Fitting a two-helix minibinder to a sigma-70 surface

A surface that mixes greasy and charged side chains poses a double problem: a binder has to cover the nonpolar parts without stranding polar groups away from water or a partner. The target here, RNA polymerase subunit sigma-70 from Bacteroidota, presents such a surface, with leucines and aromatic rings lying among arginines, glutamates and amides. All structures and binding outcomes below are computed, not measured.

Target sequence: MLSSEDLQLIDGCKSGKRQFQNLLYQRYFRRMFAVCLRYSNNQVEAEDILQEAFVKVFRSISSYTGNGSFEGWIKRIMINTSLTQYQKNKKMGISVDLEIVEPYLSDVDEKADQTGVATSLSADQLNGLIQKLPEGYKHVFSMYALDGFTHQEIADSLGININTSKSQLSKARRYLQKEIEKLTENTR

Starting binder, a two-helix minibinder of 64 residues: MDEDDREFLRKQKLYTSILLNALNNFEKNGDGDQRFALRTAITLMSFLIVTEIEEYKKRQAAKQ

Computed backbone of the complex, before any changes:
């Protein structure tokens, strides 16, 4: 799982060397920004969360033992930092019904599809559907289905009861199934 | 076989096809942003496949 290059970056970051910290940030920032966006109200908030979370990564990297996924380890820090901000926003009465976050890939990497018959759903289209979920459904869905949280953990983190977590997951699943069906019926 | 059975099988075929396409693209080389997007797609489709099976079993049990 870890490449030789990844091991060198991790070791350099454990030594506190700024050049390796910058390389690690550049290597993961886009992927982790996408994670932060899933739990944020807008790009500005996601950028702030990302920077805060990377500070935590660099302060905590000595505790990464090399066991398990390093990307998964970083991701958990990103999610936990994002959820802390979400809980602050909820307590302050800030609405979570914000604009749909733009899909982050189909605009960036179209070079591979010049002449091919791309009738199947792409990963970018599927990620876009997740971003279009109503905010309450999106957080519950992302935590449960994508990030491996239990309904109890979700309830504790979001300040909702377990039955609400289960109901919102069910609604998210039905929404996603409906949208997938619509897209695949048009491409058949 | 009734309409619920046909619809279940149709969904399973569809979701499995999408999953296999994402797995194939992931194997071919998904670095950077594509690798993350493909992992998310694989996880989403696996979740939909499993939960659809669970819902189908509940509906079948309710008929009995």
């Amino acid at each position: 799982m870890l490449s030789s290059e990844d091991l060198q970056l991790i070791d350099g970051c454990k030594s506190g060397k700024r050049q390796f910290q910058n390389l690690l940030y550049q290597r993961y920032f886009r992927r982790m920004f996408a994670v932060c966006l899933r739990y944020s109200n807008n790009q500005v908030e996601a950028e702030d969360i990302l920077q805060e979370a990377f500070v935590k990564v660099f302060r905590s990297i000595s505790s990464y033992t090399g066991n398990g996924s390093f990307e998964g380890w970083i991701k958990r820090i990103m999610i936990n930092t994002s959820l802390t901000q979400y809980q602050k926003n909820k307590k302050m009465g800030i609405s979570v019904d914000l604009e749909i976050v733009e899909p982050y890939l189909s605009d960036v990497d179209e070079k591979a599809d010049q002449t091919g018959v791309a009738t199947s759903l792409s990963a970018d289209q599927l990620n876009g559907l997740i971003q279009k979920l109503p905010e309450g459904y999106k957080h519950v869905f992302s935590m449960y289905a994508l990030d491996g949280f239990t309904h109890q953990e979700i309830a504790d983190s979001l300040g909702i009861n377990i039955n609400t977590s289960k109901s919102q997951l069910s609604k998210a699943r039905r929404y996603l199934q409906k949208e997938i069906e619509k897209l695949t019926e048009n491409t058949r | 076989m009734d309409e619920d059975d046909r619809e279940f099988l149709r969904k399973q075929k569809l979701y499995t096809s999408i999953l296999l396409n994402a797995l194939n693209n992931f194997e071919k080389n998904g670095d950077g942003d594509q690798r993350f997007a493909l992992r998310t797609a694989i996880t989403l489709m696996s979740f939909l496949i499993v939960t659809e099976i669970e819902e189908y079993k509940k509906r079948q049990a309710a008929k009995q």

In the starting model, the binder's second helix makes most of the contacts, laying A41, L44, M45 and F47 across a patch that includes target L126, I130 and F141. Its first helix runs past target S120, L121, E181 and T184. Each trial edits the working design, the best so far, and is compared with it. Edits always name binder residues.

The first trial combines F36W and L38Y. F36 rests against target R31 and A34, and L38 against target A123. If the binder takes both edits, its complex is predicted to form less readily. Y38 still meets A123, but W36 finds no lasting partner, the binder shifts, and its N21 loses a hydrogen bond to target S120. The larger rings may not fit the original placement, though neither can be blamed alone. Both are dropped.

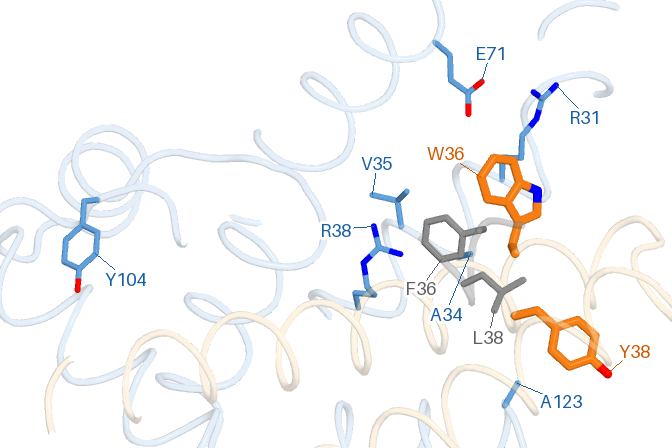
F36W and L38Y near target R31, A34 and A123, with old side chains gray, new ones orange and target residues blue. Dashes in these pictures mark polar contacts in a single prediction; some don't hold up in repeat predictions, and the text doesn't count them.

Next comes R10Y, replacing a first-helix arginine that forms a salt bridge with target E181. The variant shows much poorer predicted binding. Y10 makes no consistent contact, and the bond from binder N21 to target S120 disappears too. A neutral tyrosine cannot replace the charge pair, which probably helps anchor this helix. R10 stays.

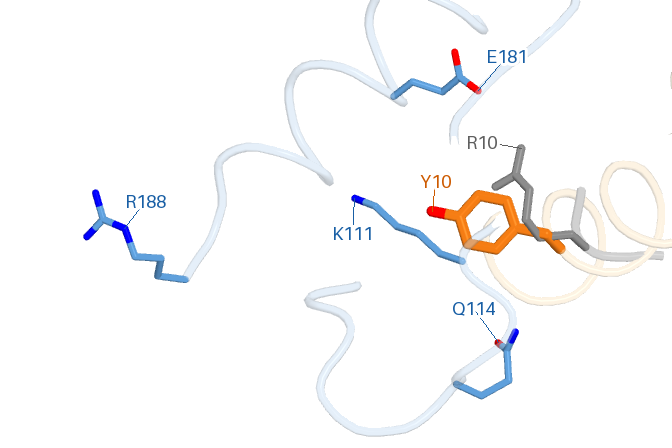
R10Y with target K111, Q114, E181 and R188.

The third trial pairs F47S with E55F. F47 sits among target F141, Y144, A145, L169 and R173, while E55 only grazes R173. With these edits, the modelled hold on the target loosens sharply. The variant cannot be placed reliably, so its contacts are unknown. Leaving a nonpolar pocket to a small, polar serine is a plausible cause, but E55F may contribute. Neither is kept.

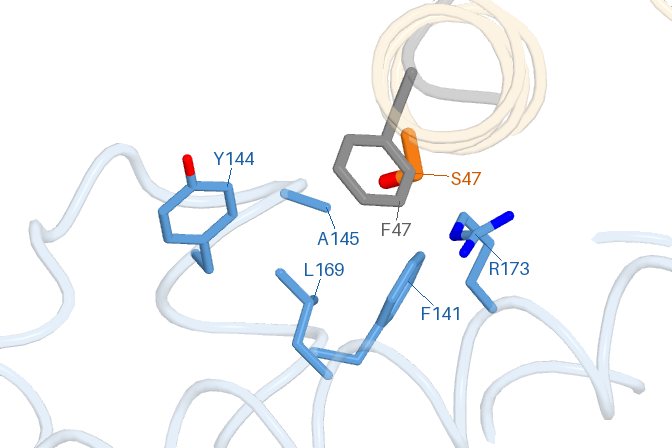
F47S, laid onto the earlier design's pose, with target F141, Y144, A145, L169 and R173.

R39K exchanges one positive side chain for another at a second-helix position with no regular target contact. Introduced into the working design, it produces a loss in predicted binding. K39 also lacks a partner, and binder N21 gains some packing against target S120, so the contacts do not explain the loss. The arginine remains.

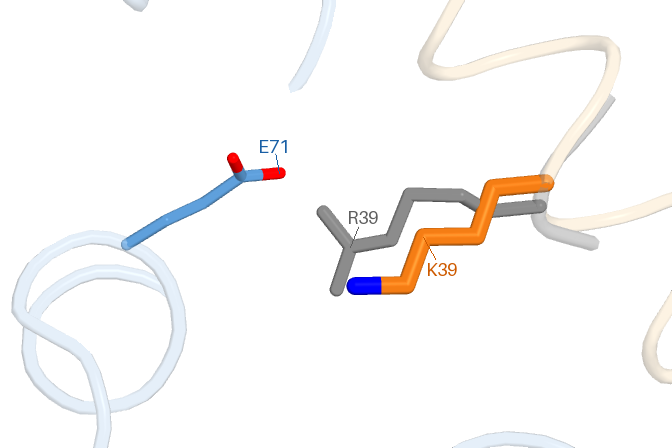
R39K with target E71.

G32P replaces a glycine at the start of the second helix that has no persistent contact with the target. With this edit, the complex is expected to form more readily. P32 only brushes target R31, but binder D33 gains a salt bridge to that arginine, and binder F36 trades target A34 for E71. Proline is well tolerated in a helix's first turn and may help position these neighbors. G32P enters the working design.

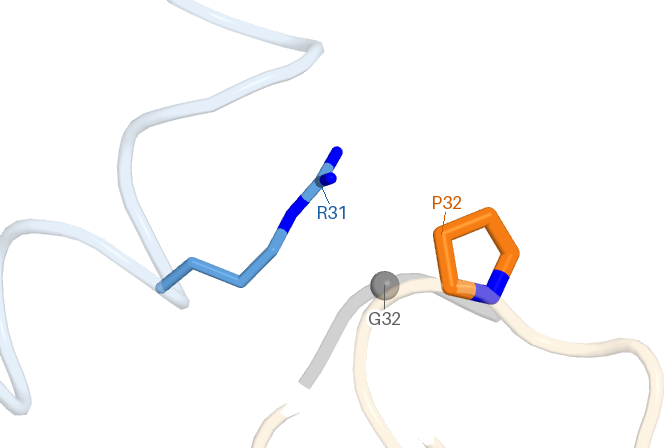
G32P with target R31.

A22L enlarges a first-helix alanine that does not engage the target. The variant shows essentially unchanged computed binding. L22 does reach target A123 and L126, a reasonable nonpolar match, but added contact does not necessarily make a better design. The edit is set aside.

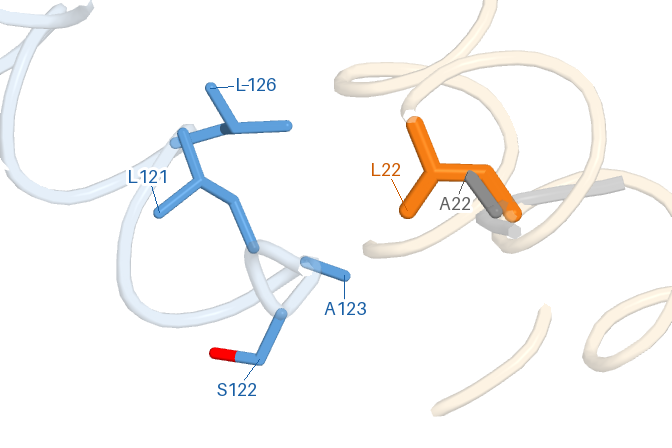
A22L with target L121, S122, A123 and L126.

The seventh trial joins E3A, at a position clear of the target, with F47W, in the pocket lined by target F141, Y144, A145, L169 and R173. With the pair, the predicted hold tightens. A3 remains out of contact, while W47 keeps the pocket partners except Y144. The broader indole may fill the space better, although the effect of E3A is not separated from it. Both edits are carried forward.

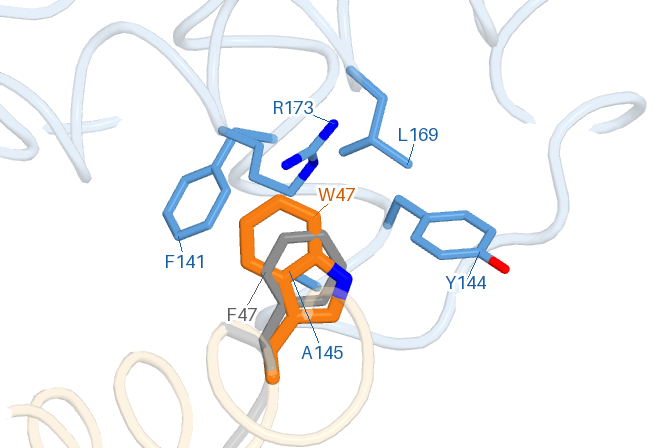
F47W with target F141, Y144, A145, L169 and R173.

L14F and F36Y are tried together. L14 lies against target T184 and T187, and F36 against target R31, V35 and E71. In the working design, they produce a large loss in predicted binding. F14 now meets I180, E181 and T184, while Y36 gives up the old partners for A34, and binder D33 loses its salt bridge to R31. The added hydroxyl may displace the ring, but the extra bulk at position 14 could also matter. Both are discarded.

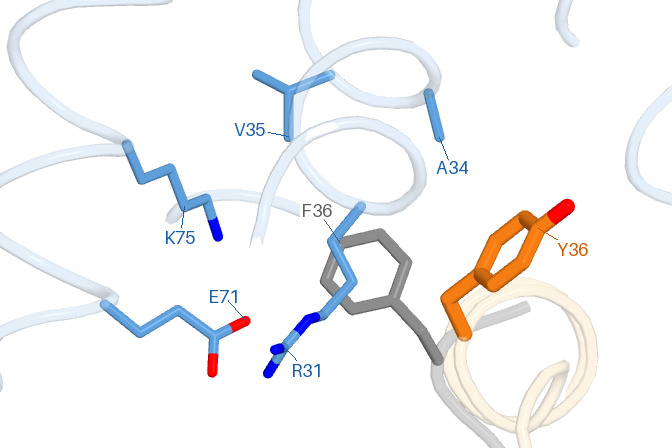
F36Y with target R31, A34, V35, E71 and K75.

T40H changes a threonine in the second helix that nestles against target N127 and L146. If the binder undergoes this edit, the complex is predicted to form far less readily. H40 makes only glancing contact with those residues and with target R38 and K75. The imidazole seems a poor fit for a space that suits compact threonine, and T40 is retained.

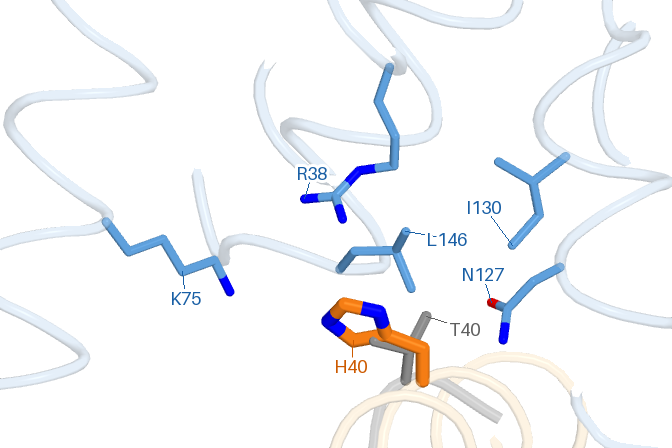
T40H with target R38, K75, N127, I130 and L146.

The tenth trial brings together D2T, Q12M, A22L and K57E, none of whose original residues holds a target contact. This variant shows better predicted binding. Of the new side chains, only L22 touches the target, again at A123 and L126. Elsewhere, binder F36 gains contact with target M32, and binder T51 hydrogen-bonds to target R173. Since A22L alone was neutral in an earlier background, the gain may involve indirect effects of the other edits. All four join the working design.

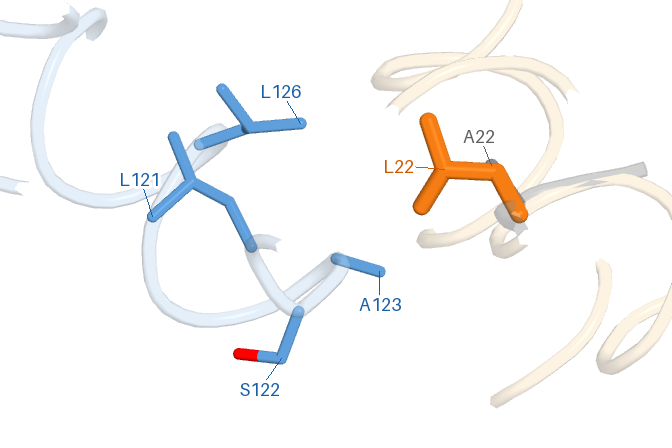
A22L with target L121, S122, A123 and L126.

N21F and E52K alter two polar positions. N21 hydrogen-bonds to target S120, while E52 forms a salt bridge with target R173 and a hydrogen bond with Q177. With these edits, the modelled hold loosens greatly. F21 merely skims L121, K52 hardly reaches Q177, and binder T51 loses its bond to R173. New salt bridges from binder K11 to E181 and binder E55 to R173 do not compensate. Either edit could be costly, since phenylalanine cannot replace the amide's hydrogen bond and lysine brings like charge toward R173. Neither is adopted.

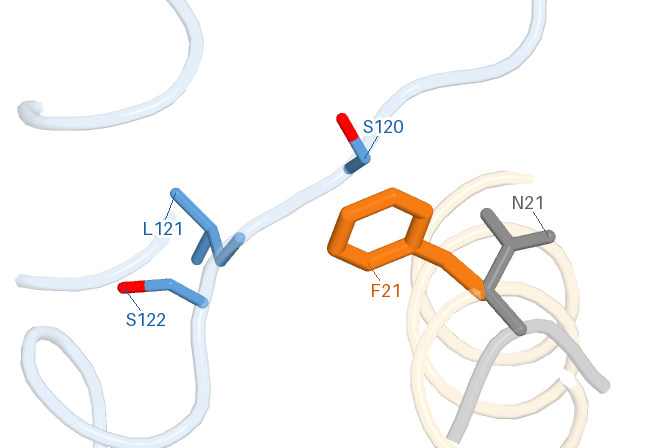
N21F with target S120, L121 and S122.

P32G and L44F follow. P32 lightly touches target R31, and L44 sits against target L126, I130 and F141. Introduced together, they produce no net change in predicted binding. G32 keeps the light touch, and F44 extends the leucine's contacts to L176. The patch appears to have room for a ring, without an evident reward. The working design is unaltered.

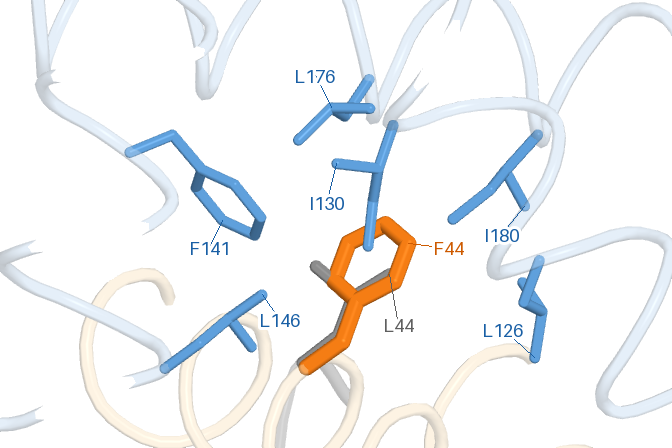
L44F with target L126, I130, F141, L146, L176 and I180.

The next trial combines Y15D and L44I. In the working design, Y15 hydrogen-bonds to target Q177, and L44 contacts target L126, I130 and F141. With both edits, the complex is expected to form less readily. The new residues keep those partners, but binder L22 loses target A123 and binder T51 loses R173, while binder L14 and L48 pick up E181 and R173 respectively. Aspartate and beta-branched isoleucine are both middling to poor helix formers and might subtly reshape the binder. The pair is dropped.

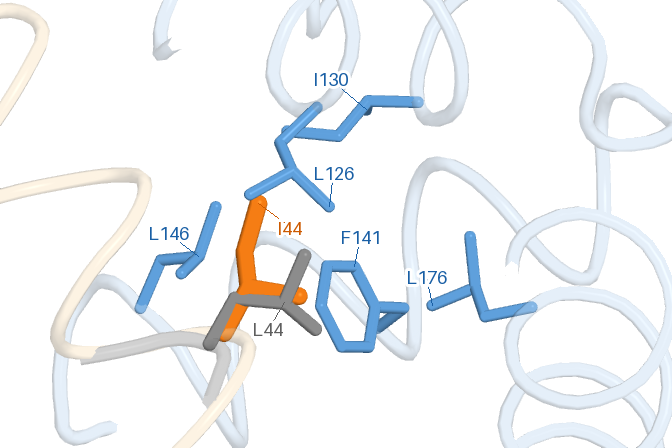
L44I with target L126, I130, F141, L146 and L176.

P32G is then tried alone, removing the proline that brushes target R31. The variant shows about the same computed binding, and G32 brushes R31 too. Whatever proline contributed earlier seems dispensable in this background. The result also suggests that L44F was roughly neutral when paired with this edit. P32 stays.

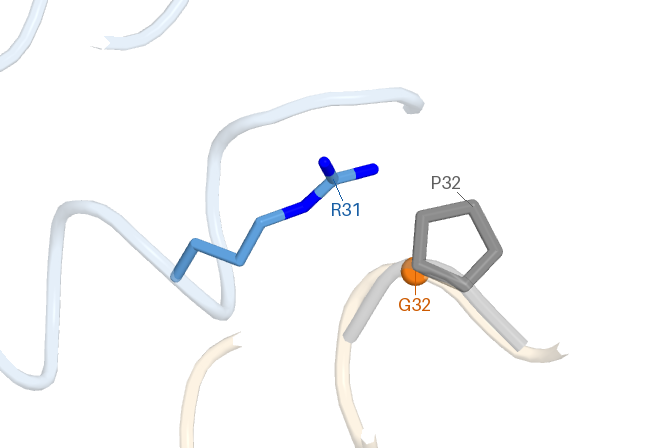
P32G with target R31.

L22Y, F36H, A41G and W47H arrive together. L22 and A41 both lie against target A123 and L126, F36 against R31, M32, V35 and E71, and W47 against F141, A145, L169 and R173. With this set, the predicted hold loosens. Y22 adds hydrogen bonds to the backbone of target L121 and S122, but H36 keeps only R31, G41 scarcely meets L126, and H47 exchanges R173 for Y144. Binder T51 and E52 also lose their polar links to R173. Reduced nonpolar surface may outweigh the new bonds, though no single edit is isolated. None is kept.

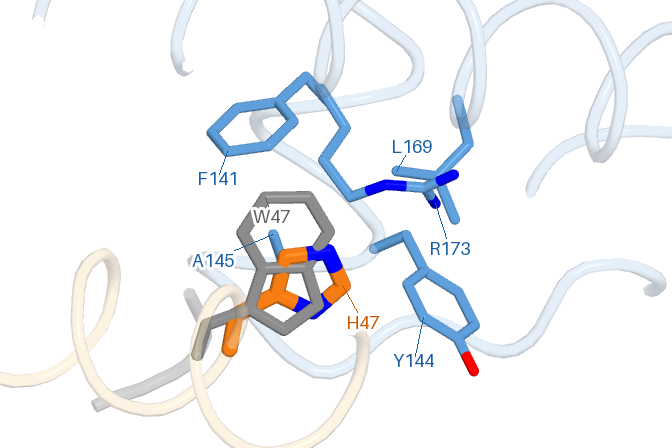
W47H with target F141, Y144, A145, L169 and R173.

A37K lengthens a second-helix residue whose backbone hydrogen-bonds to target N127. In the working design, it produces no appreciable change in predicted binding. K37 preserves that bond and adds a salt bridge to target D124, while binder F36 loses target M32. The charge pair may only repay the cost of ordering and desolvating the lysine. A37 remains.

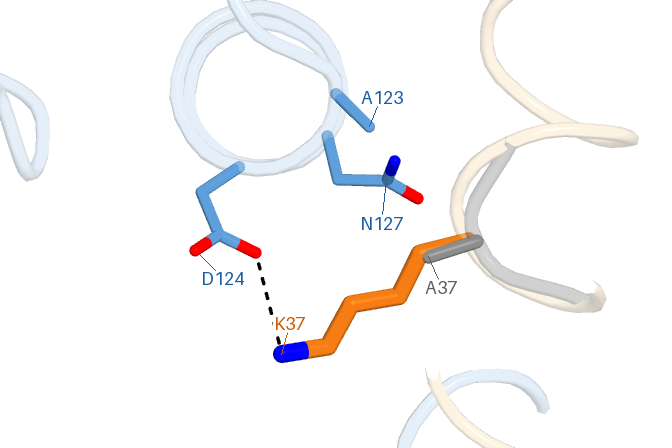
A37K with target A123, D124 and N127.

Another trial groups N21E, P32Y, T40I and L48M. N21 bonds to target S120, P32 grazes R31, T40 rests against N127 and L146, and L48 lightly meets R173, Q177 and I180. If the binder takes all four, the complex is predicted to form far less readily. Y32 bonds to R31, I40 keeps the threonine's partners, and M48 contacts L176 and Q177. However, E21 touches S120 without a hydrogen bond, and the bonds from binder Y15 to Q177 and binder T51 to R173 vanish. These losses may explain the drop, but it cannot be assigned to one edit. The set is discarded.

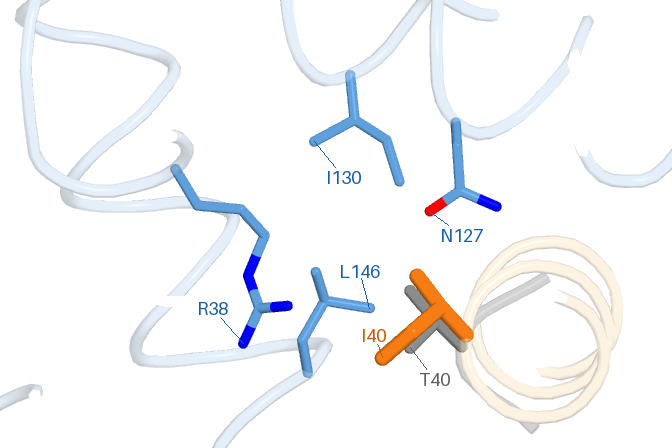
T40I with target R38, N127, I130 and L146.

K11R is paired with A37M. K11 makes faint contact with target Q177 and E181, and the A37 backbone bonds to target N127. The variant shows essentially unchanged predicted binding. R11 forms a salt bridge with E181, and M37 keeps the backbone bond while leaning against target A34 and N127. Binder R10 already pairs with E181, so another arginine may add little. Neither edit is carried forward.

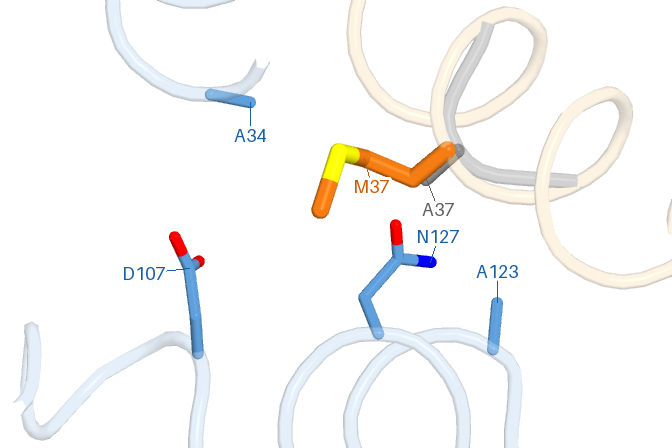
A37M with target A34, D107, A123 and N127.

The best design overall is the one from the tenth trial, carrying D2T, E3A, Q12M, A22L, G32P, F47W and K57E. It is predicted to bind far better than the starting design, and its interface is modelled with confidence.

Final sequence: MTADDREFLRKMKLYTSILLNLLNNFEKNGDPDQRFALRTAITLMSWLIVTEIEEYEKRQAAKQ

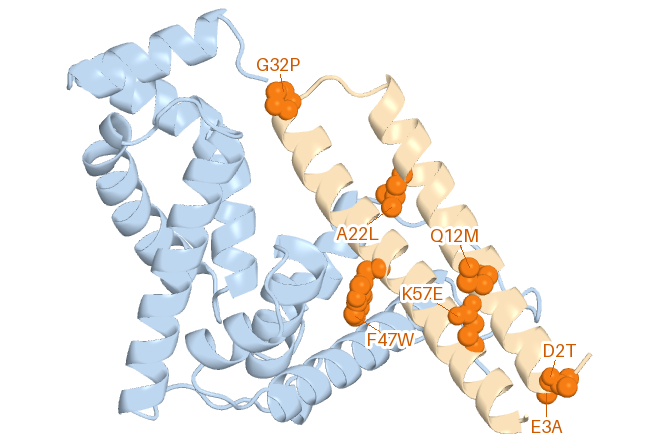
The final complex, with the target pale blue, the binder pale orange and side chains that differ from the start as orange spheres.

The predictions favor a nonpolar strip on the binder's second helix. It has a large aromatic at 47, tryptophan in the best design, against target F141, A145, L169 and R173. Leucine, or apparently phenylalanine, at 44 covers target L126, I130 and F141, with binder A41, M45 and L22 alongside. Compact threonine suits position 40, against target N127 and L146. Phenylalanine is the safest choice at 36, against target R31, M32, V35 and E71, although its replacements were tried only with other edits.

Around this strip, the models favor matched polar partners. Binder R10 pairs with target E181, and binder D33 with R30 and R31. Binder R39 bridges to E71 in the final model, and binder N21 bonds to S120. Binder Y15, T51 and E52 engage target Q177 and R173 between them.

The clearest predicted penalties to avoid come from tyrosine at 10, histidine at 40 and lysine at 39. Results from combined edits also caution against a smaller polar residue at 47, a positive charge at 52 and replacing N21. Longer side chains at 11 and 37 add contacts without a computed gain, so the predictions favor preserving the existing fit and polar pairs over simply touching more of the target.